Designing a nanobody against an archaeal proteasome subunit

The target was proteasome subunit beta from a Thermoproteota archaeon: MQVKNNGIYITGTTTVGITYKEGIILGADRRVSDAYNKKVAHKTGKKILQIDDHIVATIAGSVADAQFLIDQLRANAKLYKYYNNRPISVKSIANLASIILFNSRLFPYITEINIGGYDRYGPSLYTVDLLGSLTKEKYIARGSGSPYAMGLIEARYKPELELNEGIIIVVEALKSSISWDLFTGEGIDIAIVDKKGMRFLTEEEINYYISKVETEKR

The starting nanobody, numbered sequentially rather than by an antibody scheme, was: QVQLVESGGGLVQAGGSLRLSCAASGADFDEYAMTWFRQAPGKEREFVAAVTATGSITTYLPSVKGRFTISRDNAKNTVYLQMSSLKPEDTAVYYCGGSPLFNPRSSGLIQYWGQGTQVTVSS

Predicted starting complex, target first:
């Protein structure tokens, strides 16, 4: 009797985040890979997950480890809000993620997380590696496609970007990674967080920006 | 980065009182739950008291409840431990700690530590 042995599902093959004038933008591709069998596992993977009304994250690495970490952060955000009668800050969620990952360093979660949002201190973006190393960033790219994405973001990024400019940078970066990285693909998801909270772009908005980027490339 | 500095320790007779202070540097002090731990010679660090970021909830080690009071003044970036009815077994180095968790009771959940202040209670 042979038990089917699926490999570890890997997500976040390209995830990006940038700050702009009034908030943050997170973007990711939709492909989930089966690293053991070297194939596409899912074409509609969700790599951008909400932690609180004003805090959102991209996940990379093991799908199971990342989801467990996000569930812990959500629970703590709810408890913090209950006990303090105000929402937790982006920095505090990032610090908590760092503590959780560091405390498990002997048997690490195989995951990295980018955390972004908007609070009373303004927009902010953090990245936490699997050993708990935490940095604050103005822009970030993670995953196998990140070299292609980061090169474009670095070339285009400026302080005080407007929302439309920021979305264009994120779309260009992800499209570059889709074109060149074997593990990145299946479309794009984009989330925005500003003082009004978090929203995902609709498929129509995503298609509009993809078309705009492709037309201007000519 | 947050830095924590404890003060107010010293020698006191049994039944006496001391007030410990922990001054924090950093604009986001009011985002952190603050906690006092203590460590007697040859023992592990022990939770003493915690207060939520806004001061809404306090929690105490059972053996100090009713004798110790934790409070905070977010305008001064300071947390306090008012100790009364002190006993020789309260003798320890007292440490202040900060955590983004709403109610940290384990030393592993503390992100920032102070250097400690010695409290000695004589018979």
């Amino acid at each position: 009797m042979q038990v089917k042995n699926n490999g570890i599902y890997i997500t976040g093959t390209t995830t990006v985040g940038i700050t702009y004038k009034e908030g943050i933008i997170l973007g990711a591709d939709r492909r989930v890979s089966d690293a053991y069998n070297k194939k596409v596992a899912h074409k509609t993977g969700k790599k951008i997950l909400q932690i609180d009304d004003h805090i959102v994250a991209t996940i990379a690495g093991s799908v199971a480890d990342a989801q467990f970490l996000i569930d812990q952060l959500r629970a703590n955000a709810k408890l913090y809000k209950y006990y303090n009668n105000r929402p937790i800050s982006v920095k505090s969620i990032a610090n908590l993620a760092s503590i959780i990952l560091f405390n498990s360093r002997l048997f690490p979660y195989i995951t990295e997380i980018n955390i972004g949002g908007y609070d009373r201190y303004g927009p902010s973006l953090y990245t936490v590696d699997l050993l708990g190393s935490l940095t604050k960033e103005k822009y970030i790219a993670r995953g196998s496609g990140s070299p292609y994405a980061m090169g474009l973001i670095e070339a285009r990024y400026k302080p005080e970007l407007e929302l439309n400019e920021g979305i264009i940078i994120v779309v260009e970066a992800l499209k570059s990674s889709i074109s060149w990285d074997l593990f990145t693909g299946e479309g794009i998801d984009i989330a925005i967080v500003d003082k009004k909270g978090m929203r995902f772009l609709t498929e129509e908005e995503i298609n509009y920006y993809i078309s705009k980027v492709e037309t201007e490339k000519r | 980065q947050v830095q924590l500095v404890e003060s107010g320790g010293g020698l006191v007779q049994a039944g006496g009182s001391l007030r410990l202070s922990c001054a924090a540097s950093g604009a986001d002090f009011d985002e952190y739950a603050m906690t006092w731990f203590r460590q007697a010679p040859g023992k592990e660090r022990e939770f003493v008291a915690a207060v939520t970021a806004t001061g809404s909830i306090t929690t105490y080690l059972p053996s100090v409840k009713g004798r110790f009071t934790i409070s905070r003044d977010n305008a001064k970036n300071t947390v306090y431990l008012q100790m009364s009815s002190l006993k020789p077994e309260d003798t320890a180095v007292y440490y202040c700690g900060g955590s983004p968790l709403f109610n940290p009771r384990s030393s592993g959940l503390i992100q920032y530590w102070g250097q400690g202040t010695q409290v000695t209670v004589s018979s």

All structures and binding effects here were predicted by computation, and none was measured.

The first round tried D30E in the binder's CDR1. D30 made salt bridges with target R86 and R120, plus a backbone hydrogen bond to R86. Predicted affinity was essentially unchanged, and the starting sequence remained the baseline, the design on which the next change was made. The longer glutamate kept the backbone bond and the R120 bridge but exchanged the R86 bridge for a hydrogen bond to target Y121, apparently an even trade.

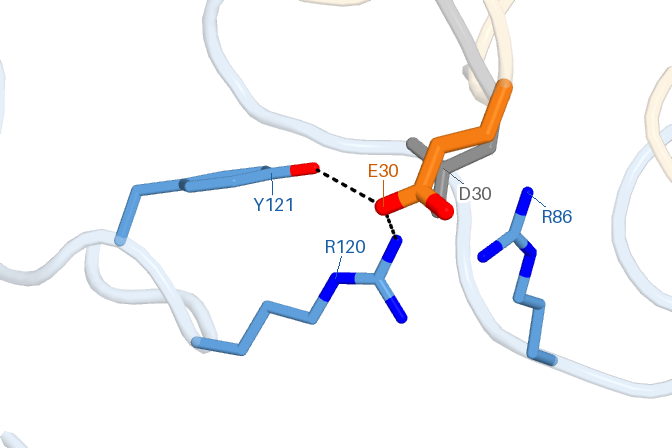
D30E is shown with the old side chain in gray, the new one in orange, and target R86, R120 and Y121 in blue. In every panel, a dashed line is a polar contact in that particular model; the text counts only contacts that most of the models share.

Next came E31I, also in CDR1. E31 formed a salt bridge with target R120, hydrogen-bonded to target Y80 through both backbone and side chain, and lay against target Y121 while hydrogen-bonding to it. Predicted affinity fell sharply, and the change was dropped. No reliable bound arrangement emerged, so there were no new contacts to read. Isoleucine's side chain has neither charge nor hydrogen-bonding groups, which probably left these polar partners unsatisfied.

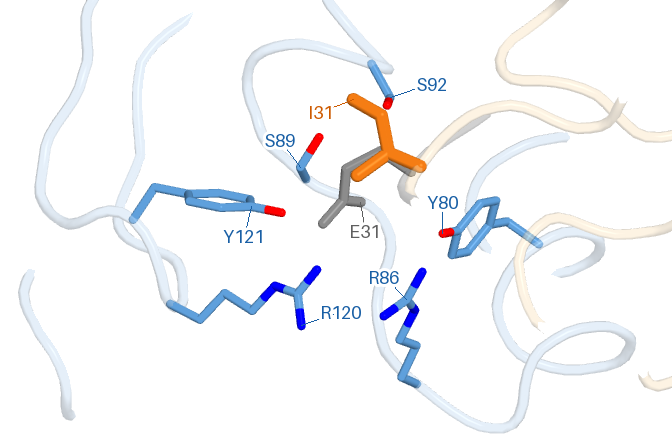
E31I is shown among target residues including Y80, R120 and Y121.

Round three, E31F, offered an aromatic ring in place of the glutamate that engaged target Y80, R120 and Y121. The calculation strongly disfavored it, and E31 stayed. The nanobody could not be placed with confidence. A ring can in principle stack with tyrosine or arginine, but here that seemed no substitute for a carboxylate.

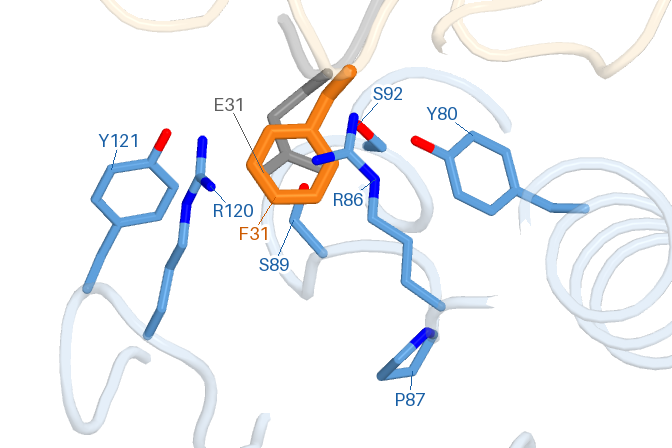
E31F appears with nearby target residues, including Y80, P87, R120 and Y121.

In CDR2, T52N replaced a threonine that only grazed target Y83 and N84. The modelled interface was about as good as before, and the baseline stood. N52 hydrogen-bonded to the backbone of Y83 and to N84, but binder T54 lost both its hydrogen bonds to N84, and binder D30 lost its bridge to target R86. The gains and losses plausibly cancelled, which is why a new bond should be judged together with its surroundings.

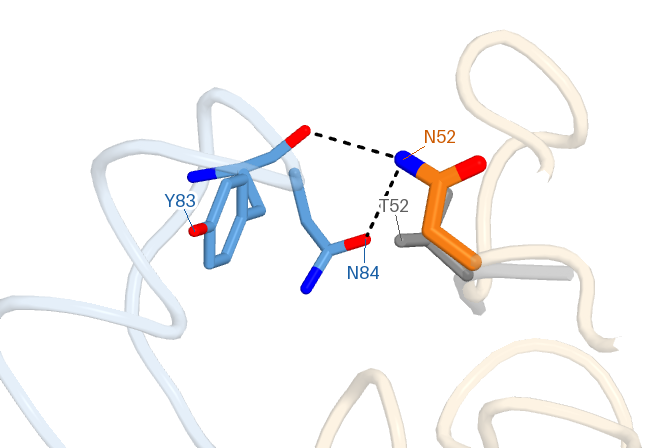
T52N is shown beside target Y83 and N84.

Round five tested A53S, adding a hydroxyl to a CDR2 residue whose backbone hydrogen-bonded to target N84. This was predicted to diminish binding greatly, so alanine was retained. There was no trustworthy model of the complex to explain the loss. One possibility is that the site is too snug for a polar group that needs a partner of its own.

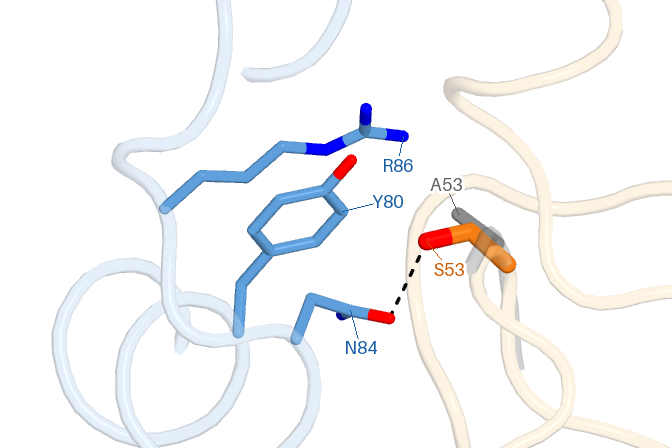
A53S is shown with target Y80, N84 and R86.

With E31V, a small branched side chain replaced the acid bonded to target Y80, R120 and Y121. Predicted affinity was far lower, and the change was discarded. The calculation settled on no dependable binding geometry. Since valine fared like the larger isoleucine and phenylalanine, excess bulk was an unlikely common cause.

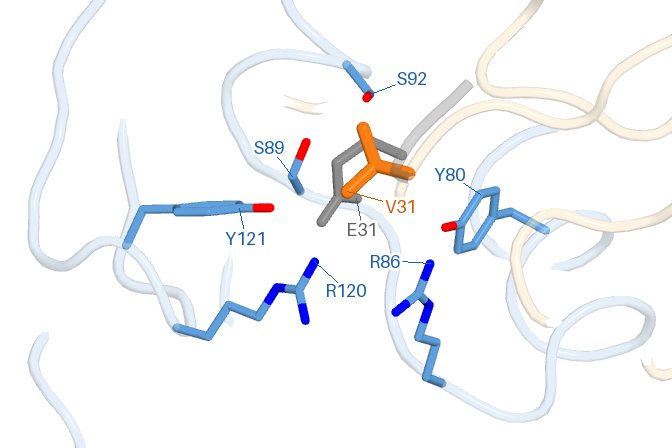
E31V is drawn with target neighbors including Y80, R120 and Y121.

Round seven, E31S, put a small polar residue at the same junction with target Y80, R120 and Y121. Predicted affinity dropped steeply, leaving the baseline as it was. The binder's placement was again uncertain. Polarity alone seemed insufficient, presumably because serine lacks glutamate's charge and reach.

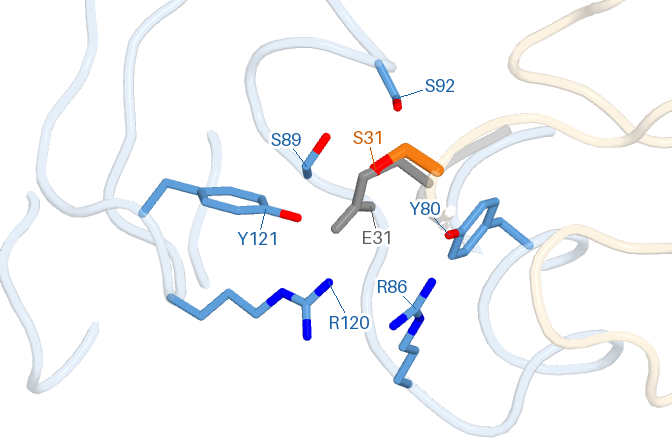
E31S is drawn with target neighbors including Y80, S92, R120 and Y121.

D28T changed the CDR1 aspartate that formed a salt bridge with target K91. The modelled interface deteriorated, and D28 was kept. Threonine made only glancing contact with target Y121, while binder E31 exchanged its side-chain hydrogen bond to target Y80 for one to target S92. Loss of the charge pair was the likeliest cause.

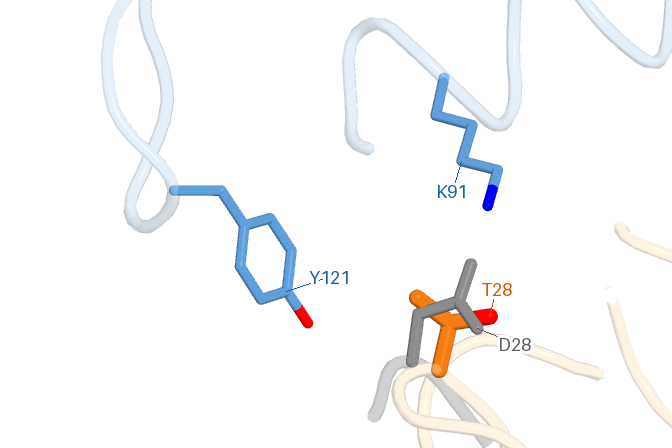
D28T is shown near target K91 and Y121.

Round nine tried D28E, lengthening the partner of target K91 by one carbon. Predicted affinity held steady, and the change was not adopted. E28 preserved the salt bridge and also rested against target Y121. Taken with the threonine result, this suggested that charge mattered more than length here.

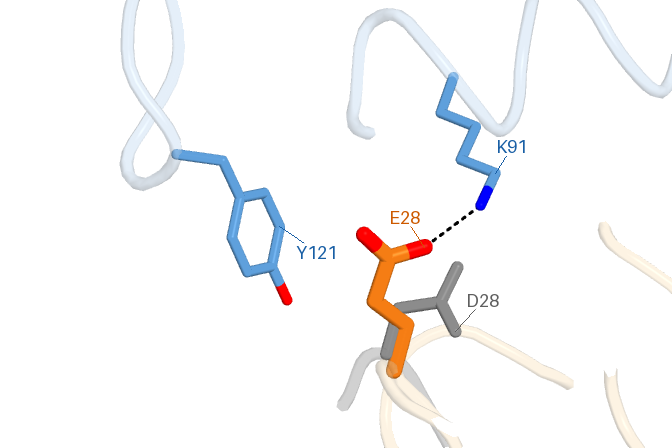
D28E is shown near target K91 and Y121.

Round ten made I57Y in CDR2, where isoleucine lay against target Y83. Predicted affinity rose, and this design became the baseline. Y57 still contacted Y83, and the backbones of binder P100 and F102 in CDR3 gained hydrogen bonds to target N76. A broad ring may fit the target tyrosine better and seat the neighboring loop more favorably.

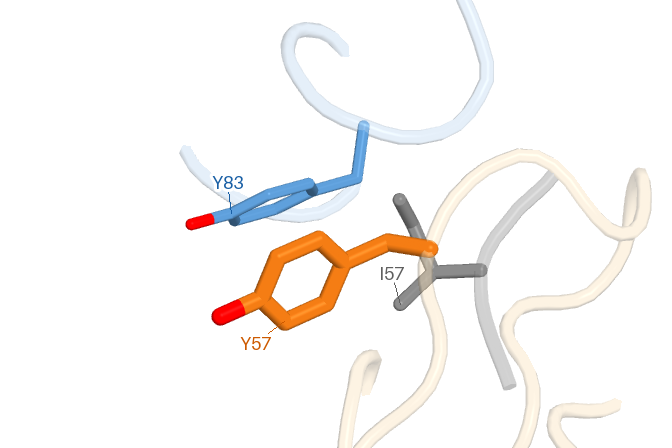
I57Y appears beside target Y83.

E31V was then tried on the baseline containing Y57. Here E31 bridged to target R120, bonded through its backbone to target Y80, and both touched and hydrogen-bonded to target Y121. The change was heavily disfavored by the calculation and was set aside. No convincing complex was obtained, suggesting that the gain from CDR2 could not cover for the missing acid.

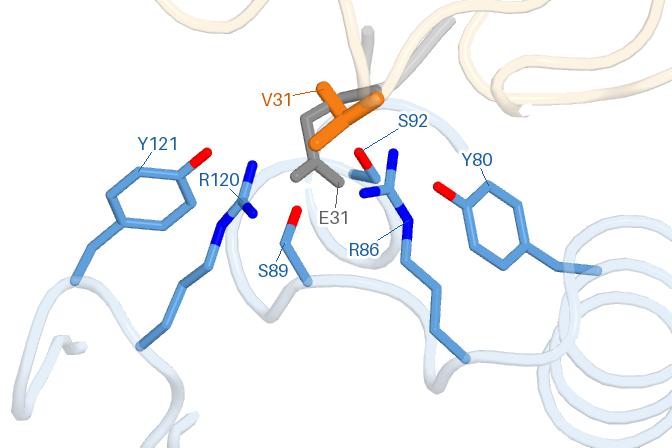
E31V in the Y57 design is shown with target residues including Y80, R120 and Y121.

Round twelve introduced G108K in CDR3, where the glycine backbone hydrogen-bonded to target N103. The change was predicted to boost binding and joined Y57 in the baseline. K108 made the same backbone bond and nothing new, so the contacts did not explain the gain. Reduced loop flexibility or longer-range electrostatics might have contributed.

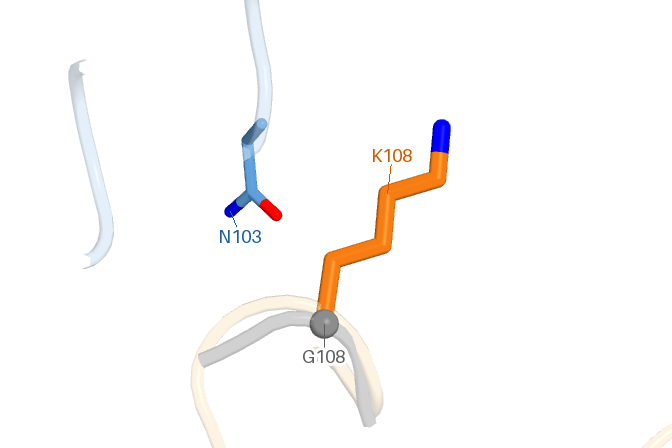
G108K appears beside target N103.

At the adjacent position, L109F replaced a leucine that scarcely reached target I99 and N103. The modelled interface improved, and F109 was carried forward. Its ring settled against I99, a nonpolar side chain on a target helix. The larger residue probably turned a marginal contact into useful hydrophobic packing.

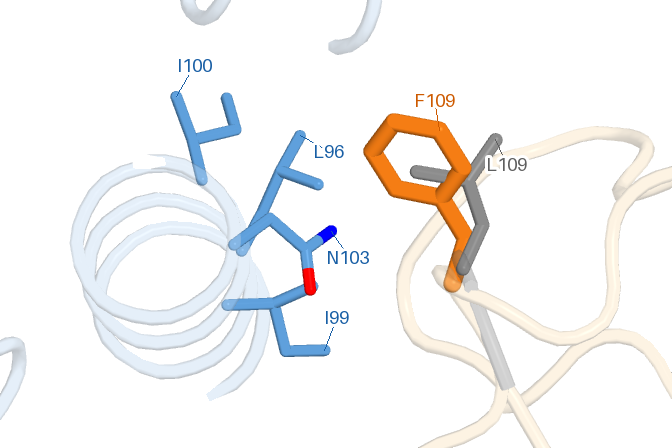
L109F is shown with target L96, I99, I100 and N103.

Round fourteen tested F102V in CDR3. F102 nestled against target L79, Y80 and Y83, with its backbone hydrogen-bonded to target N76. Predicted affinity hardly moved, and the baseline kept phenylalanine. Valine preserved all these contacts and also pressed against N76, so a smaller hydrophobic group appeared sufficient.

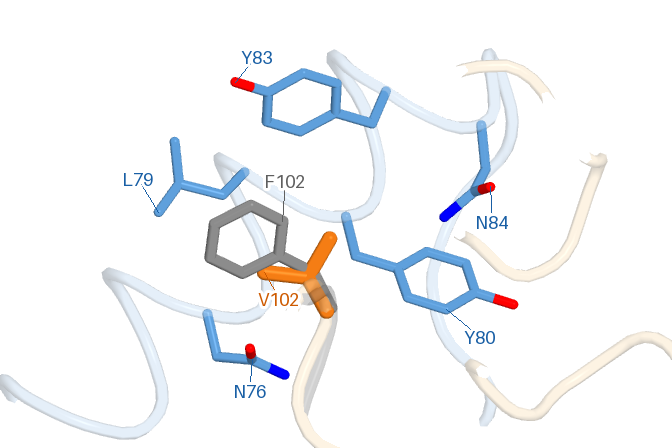
F102V is shown with target N76, L79, Y80, Y83 and N84.

E31D shortened the CDR1 acid, which in this baseline paired with target R120 and hydrogen-bonded to target Y80 and Y121. The calculation showed no real preference, and E31 remained. D31 lacked the side-chain bond to Y80 but kept the backbone bond, the salt bridge and both Y121 interactions, while binder F109 gained contact with target L96. Set against the four uncharged replacements, this pointed to the carboxylate as the important feature.

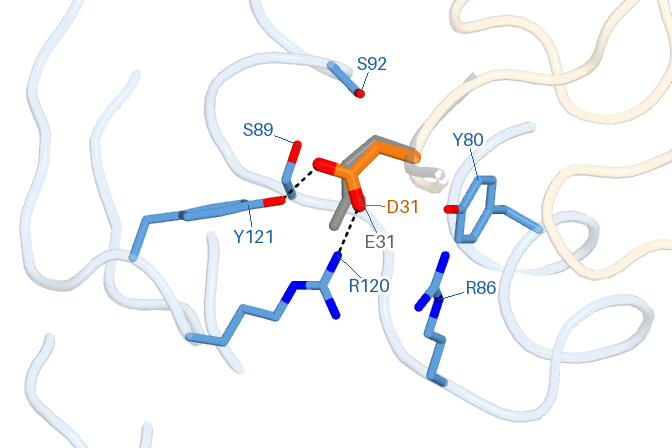
E31D is drawn among target residues including Y80, R120 and Y121.

Y57F removed the hydroxyl from the CDR2 tyrosine lying against target Y83. Predicted affinity was much the same, and Y57 stayed. F57 maintained that packing, and binder F109 again picked up target L96. The earlier benefit at position 57 therefore probably came from the ring rather than the hydroxyl.

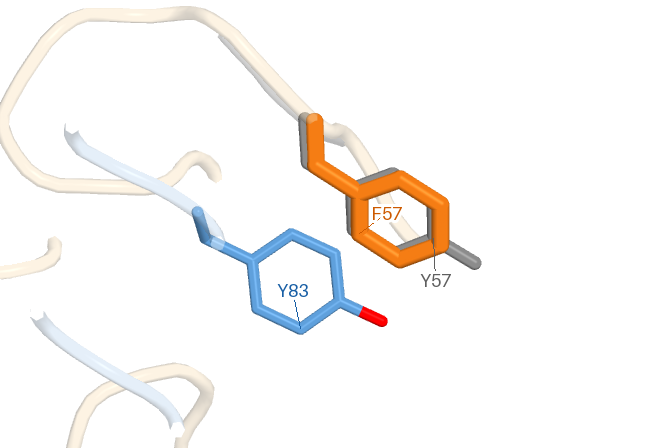
Y57F appears beside target Y83.

The best design combined I57Y, G108K and L109F, and its predicted affinity was far higher than that of the starting nanobody. Its sequence was: QVQLVESGGGLVQAGGSLRLSCAASGADFDEYAMTWFRQAPGKEREFVAAVTATGSYTTYLPSVKGRFTISRDNAKNTVYLQMSSLKPEDTAVYYCGGSPLFNPRSSKFIQYWGQGTQVTVSS

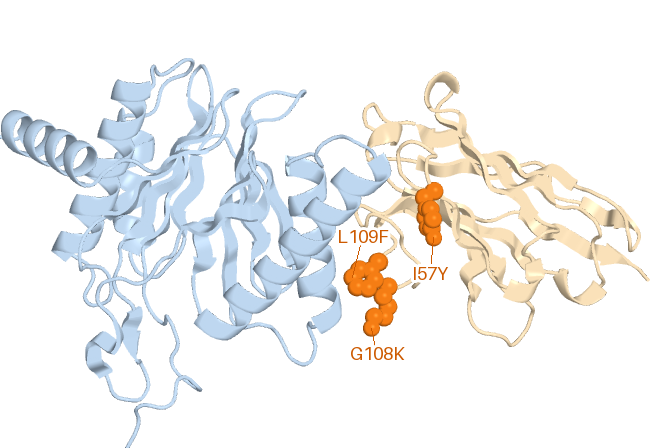
The final complex is shown with the target in pale blue, the binder in pale orange, and the side chains from I57Y, G108K and L109F as orange spheres.

Against this target, the predictions favored an acidic CDR1 facing target K91, R86 and R120. Binder position 31 needed glutamate or aspartate, position 28 did better with an acid than with threonine, and either acid served at 30. In CDR2, they favored alanine over serine at 53, beside target Y80 and N84, and an aromatic ring at 57 against target Y83.

In CDR3, the calculations favored phenylalanine at 109 against target I99 and, for unclear reasons, lysine over glycine at 108, while accepting either phenylalanine or valine at 102. Binder P100 and L101 covered target L96, and binder Y32 and Q111 hydrogen-bonded to target N95, although these positions were never varied. The changes to avoid, according to the predictions, were removing the charge at 31 or 28 and adding a hydroxyl at 53.